Reshaping a nanobody against a plant CS domain-containing protein

The target, a CS domain-containing protein from flowering plants (Mesangiospermae): MADKLGPEKRHAFVHNGQKVFEWDQTLEEVNMYIELPKGVPTKLFQCTIQATHVSLGIRGNPPYLNHDLTHPVKTDSSFWTIEDGEMHITLQKREKGKTWSSPIQGQGSLDPYAADQEQKRLMLQRFQEENPGFDFSQAQFTGTCPDPRTFMGGIRSE

The starting nanobody: DVQLVESGGGLVQPGGSLRLSCAASGFTFSDYVMGWFRQAPGKEREFIGAIIDMIGLIYYAVSEKGRFTISRDNSKNTLYLQMNSLRPEDTAVYYCAALLSTRGIISAEAYDYWGQGTLVTVSS

Computed backbone of the complex, before any changes:
Amino acid sequence: MADKLGPEKRHAFVHNGQKVFEWDQTLEEVNMYIELPKGVPTKLFQCTIQATHVSLGIRGNPPYLNHDLTHPVKTDSSFWTIEDGEMHITLQKREKGKTWSSPIQGQGSLDPYAADQEQKRLMLQRFQEENPGFDFSQAQFTGTCPDPRTFMGGIRSE
Amino acid sequence: DVQLVESGGGLVQPGGSLRLSCAASGFTFSDYVMGWFRQAPGKEREFIGAIIDMIGLIYYAVSEKGRFTISRDNSKNTLYLQMNSLRPEDTAVYYCAALLSTRGIISAEAYDYWGQGTLVTVSS
């Protein structure tokens, strides 16, 4: 296994005792994972990704999700797939390195501790990308992590 | 005027220990990637380790793990390299350096500021 600092665990959003979706993120992407109802032909599921909005559901029915995204995404490179009864929405961040506290406004928010851990993980991902072969397993943050986008000259586009 | 001054080099017997210092002036070193390098006669500068103090990250070259320790004293704007279990092959000029970005941490060519170096000789 490469010394990659990928997502730890998916973050769950639970409403009224039911998991609505899971999500995670990298420097470039926010991923949403939605468990789909069984017995519905795959071709009936729809998902529409807009710059600040996402909707999904079953054709001919009210949407399962129809909400504003927390931050803007690049629609031309965002996409969705279905595999093994799970819809996977891949949202390409417009601002690389921006740490999202939730994928949907008001839903799936990380608590303050989880948000801090998320930002630390993204910072280490940035360092790993900038320094291939650098082992981040020994990193020890001693307080608040600076913003991965702006720290020491910020993230550079390829 | 950014200045880095290494000190603490000298002659030491195999198995001995030495602590090097790097005094920084003209900038706050905790805002930079600070690295230690060494250069043995006839060789290129070799990365030893680096510290990004603002986020508490200290990284060592795999070959030096366990024998060398990087530390700092922010009140004195000073970086340290503690070297233990020294061997004749550790004989080199030791340098501290400052890097203004996070790209190229292990590459000497990326560093922006360098000290003049301090000679460490390990010999019987």

The target's site combines a hydrophobic patch, including F127, F134, F141, F151 and M152, with polar R126, E130 and N131. The binder's CDR2 lies against the patch, while its CDR3 also hydrogen-bonds to the polar trio. Numbering runs sequentially along each chain, not by an antibody scheme; binder residues named here are numbered 106 or below, and target residues 123 or above. All structures and binding effects are computed, not measured.

1. What does S101T/T102S do to affinity for the target? It leaves predicted affinity about the same, so the starting design remains the running best. S102 keeps threonine's hydrogen bonds to target R126, E130 and N131. Lacking the methyl group, it gives up packing against F151 and M152, but gains a backbone hydrogen bond with M152. Position 101 stays peripheral, and binder I52 loses contact with F127. These changes may roughly cancel.

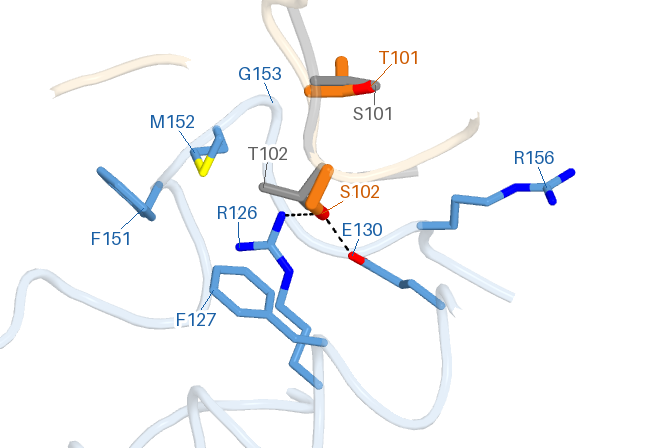
S101T/T102S beside target R126, E130 and M152, with old side chains gray, new ones orange and target residues blue. These views use one predicted model apiece and draw its polar contacts as dashes; only those that persist from model to model count as bonds in the text.

2. Is V33Q/T102V a gain, a loss or a wash? A predicted loss, with no reliable bound structure. Valine has threonine's shape but lacks the hydroxyl that bonds to target R126 and E130, while glutamine puts a polar group where V33 meets M152. Either could be costly.

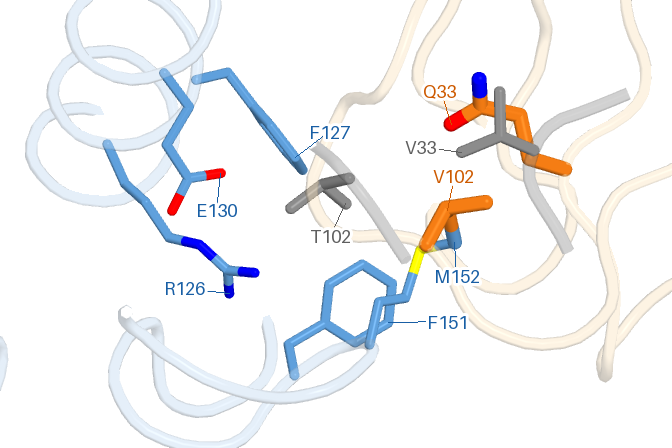
V33Q/T102V near target R126, E130 and M152.

3. Is T102M/R103Y/I105T expected to increase affinity? No; a decrease is expected. The new contacts are uncertain, but the mutations remove the hydroxyl at 102, the positive charge beside target E130 and some hydrophobic bulk against F134. Their effects cannot be separated.

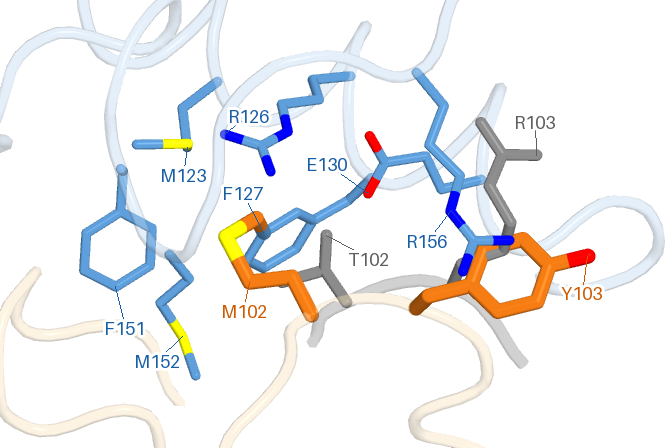
T102M/R103Y near target R126, E130 and R156.

4. Would I52L/L57N bind any differently from the running best? Yes, far more weakly by prediction, and without a convincing placement. Binder I52 and L57 both rest against target F127, also reaching F151 and A139 respectively. Polar asparagine plausibly suits this oily surface poorly, though leucine's different branching at 52 may contribute.

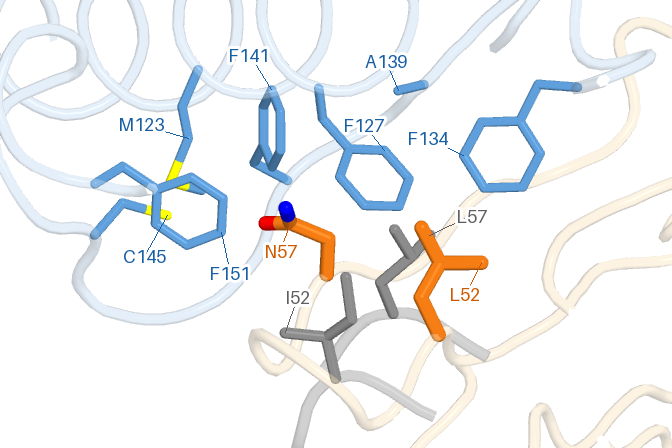
I52L/L57N near target F127, A139 and F151.

5. How does T102S/I105P affect recognition of the target? Modelled recognition suffers, and the bound arrangement is unclear. Serine appears tolerated in trial 1, so proline is the likelier cause. Binder I105 touches target F134 and hydrogen-bonds to N131 through its backbone, which proline would constrain and strip of its amide hydrogen.

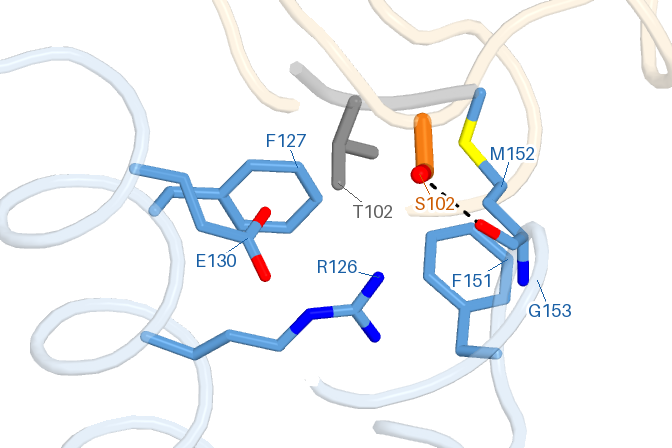
T102S near target R126, F127 and E130.

6. What does V33Y/T102V do to affinity? It reduces predicted affinity, leaving no trustworthy contacts to inspect. As in trial 2, valine cannot make side-chain hydrogen bonds to target R126 and E130. Tyrosine might also crowd M152, so the missing hydroxyl is only one candidate.

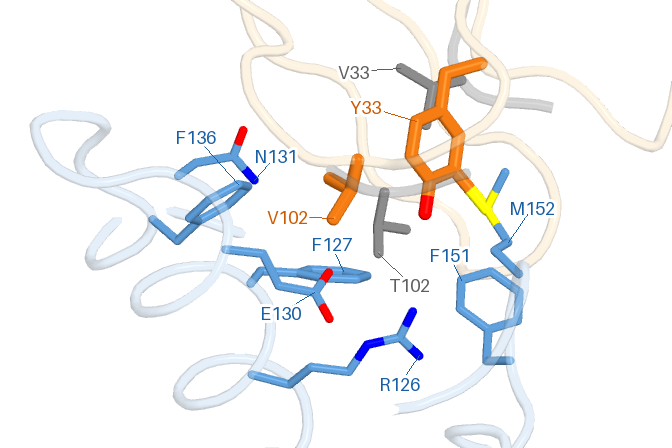
V33Y/T102V near target R126, E130 and M152.

7. Gain, loss or wash for L99M/R103Q/G104Q? A computed loss, with the docking unresolved. Binder L99 only grazes target M152, whereas R103 lies against E130 and the G104 backbone bonds to N131. Losing the charge, or glycine's freedom to turn, may unsettle this stretch of CDR3.

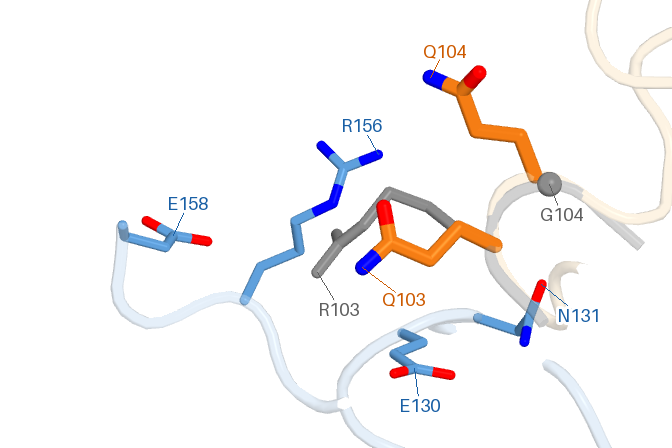
R103Q/G104Q near target E130, N131 and R156.

8. Is I52V/T102S/I106G expected to increase affinity? Yes, an increase is expected, and all three mutations enter the running best. V52 still contacts target F127 and F151, and S102 retains the hydrogen bonds. G106 largely lets go of F134, but binder framework residue F47 now meets that ring, and I105 reaches F127. Smaller side chains may let the binder settle differently, though no single mutation can be credited.

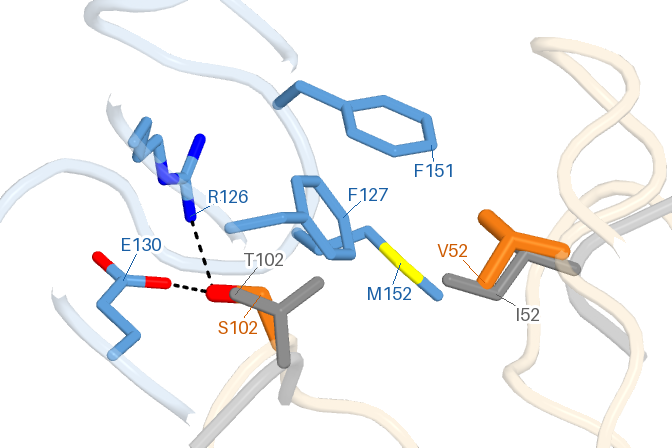
I52V/T102S near target R126, F127, E130 and F151.

9. Would D53K/I55V/R103N bind any differently from the running best? Yes, it is predicted to bind far more weakly, with no dependable geometry. Binder D53 has no stable contact, but I55 nestles among target M123, F127, F141, P146 and F151, and R103 forms a salt bridge with E130. Trimming that packing and removing the bridge could both hurt, as could reversing the charge at 53.

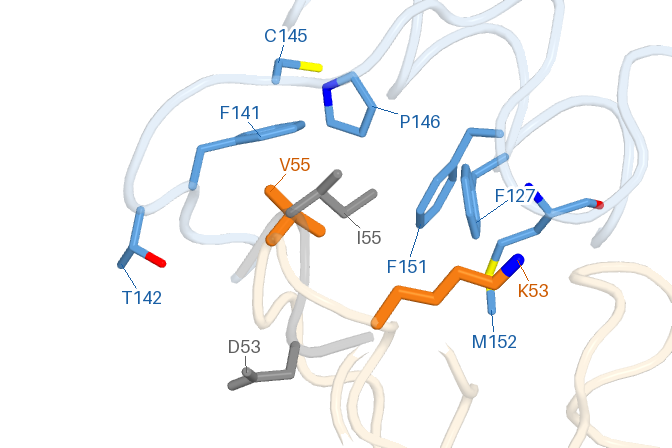
D53K/I55V laid onto the earlier design's pose, near target F141, P146 and F151.

10. How does D31L/L57I affect recognition? Predicted recognition suffers. Position 31 only brushes target M152 either way. I57 keeps L124 and A139 and picks up F136, but loses leucine's contacts with F127 and F141. This suggests that shape matters here as well as hydrophobicity.

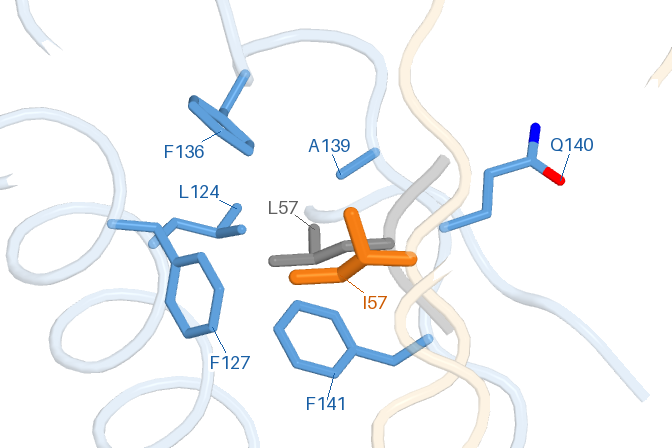
L57I near target L124, F127, F136 and F141.

11. What does D53L/M54A do to affinity? It raises predicted affinity, and both mutations are carried forward. Position 53 still makes no lasting contact, and A54 touches target F151 as methionine does. Binder I55 gains a backbone hydrogen bond with T142 while losing M123 and F127, and framework V62 meets F134. The benefit may come indirectly, through a repositioned CDR2.

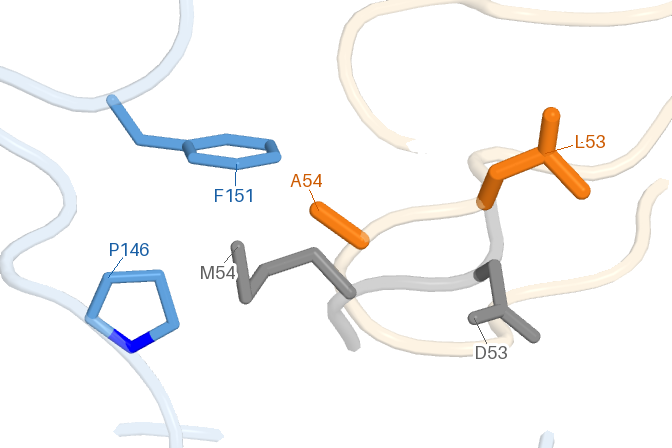
D53L/M54A near target P146 and F151.

12. Is I55Y/L57S a gain, a loss or a wash? A large predicted loss, without a credible bound structure. Binder I55 and L57 share target F141 and between them cover L124, F127, A139, P146 and F151. Tyrosine may be too bulky for one position, and serine too small and polar for the other.

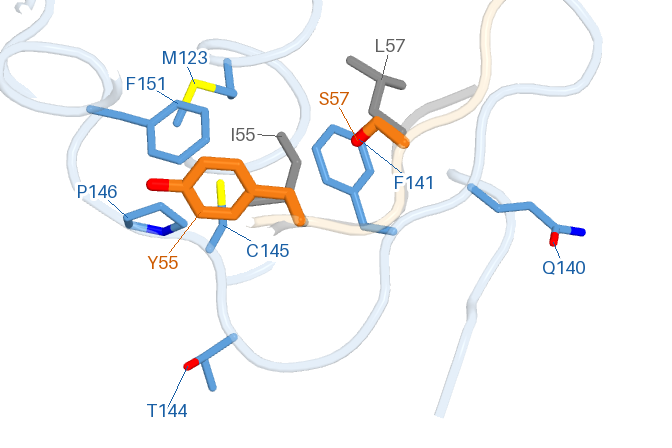
I55Y/L57S laid onto the earlier design's pose, near target F141, P146 and F151.

13. Is L57Y/R103H expected to increase affinity? No; a large decrease is expected, and the new contacts cannot be assigned. Tyrosine may overfill leucine's place by target L124 and F127. Histidine, shorter and mostly neutral, would probably complement E130 less well than arginine.

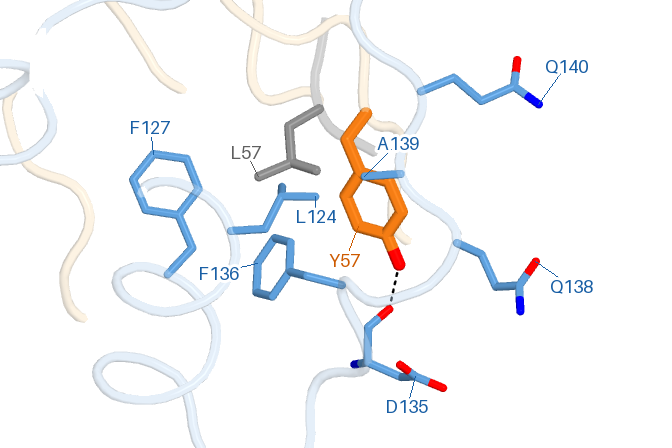
L57Y near target L124, F127, F136 and A139.

14. Would L100Y/S102G/G106V bind any differently from the running best? Yes, more weakly in the prediction. G102 keeps the backbone bond to target N131 but loses serine's bonds to R126 and E130 and its contact with F127. V106 restores packing against F134, yet binder V62 loses its own, and position 100 remains marginal. The missing hydroxyl is again a plausible cause.

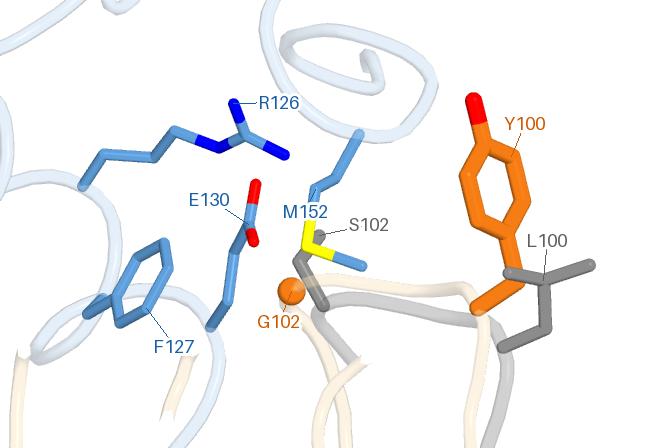
L100Y/S102G near target R126, E130 and M152.

15. How does L57I/S101D/S102N affect recognition? Modelled recognition suffers greatly, and no clear binding mode emerges. Isoleucine may repeat the packing losses of trial 10, while asparagine may not fit where serine bonds to target R126 and E130. S101 hardly touches the target, so contacts say little about aspartate there.

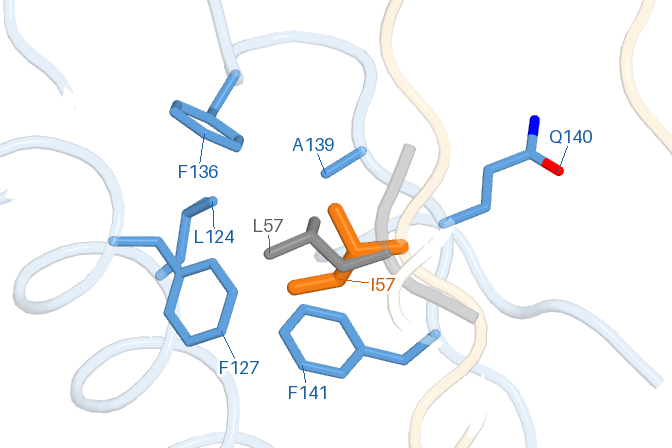
L57I near target L124, F127, A139 and F141.

16. What does Y59F/S101N do to affinity? It raises predicted affinity, and both mutations join the running best. F59 keeps tyrosine's contacts with target F134 and F136, N101 still only skims M152, and binder R103 regains a salt bridge with E130. Shedding a hydroxyl may suit the aromatic surroundings, but the mutated residues' own contacts do not explain the gain.

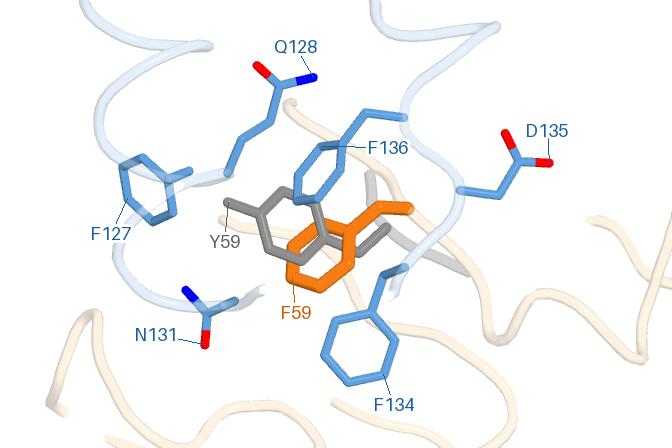
Y59F near target F134, D135 and F136.

The overall best design carries I52V/D53L/M54A/Y59F/S101N/T102S/I106G. It is predicted to bind far better than the start, with moderate confidence in its modelled interface.

Its sequence: DVQLVESGGGLVQPGGSLRLSCAASGFTFSDYVMGWFRQAPGKEREFIGAIVLAIGLIFYAVSEKGRFTISRDNSKNTLYLQMNSLRPEDTAVYYCAALLNSRGIGSAEAYDYWGQGTLVTVSS

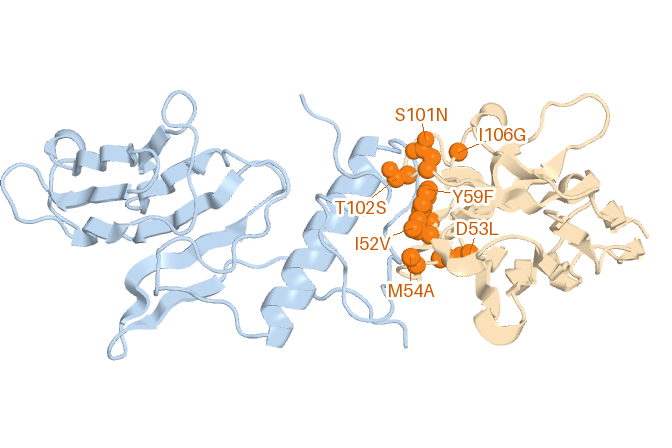
The whole final complex, target pale blue and binder pale orange, with side chains that differ from the start as orange spheres.

What does this target want from a binder? The predictions favor closely fitted hydrophobic side chains in CDR2: I55 against target F141, P146 and F151, L57 against L124, F127 and F141, and an aromatic ring at 59 against F134 and F136. In CDR3 they favor a small hydroxyl-bearing residue at 102 for R126 and E130, arginine at 103 beside E130, and G104 and I105 with their backbone bonds to N131. Smaller residues at 52, 54 and 106 accompany gains in which framework F47 and V62 reach F134.

The predictions argue against polar, bulkier or differently branched replacements for L57, resizing I55, losing the hydroxyl at 102, and disturbing positions 103 to 105. Because every trial combines mutations, these preferences remain inferences.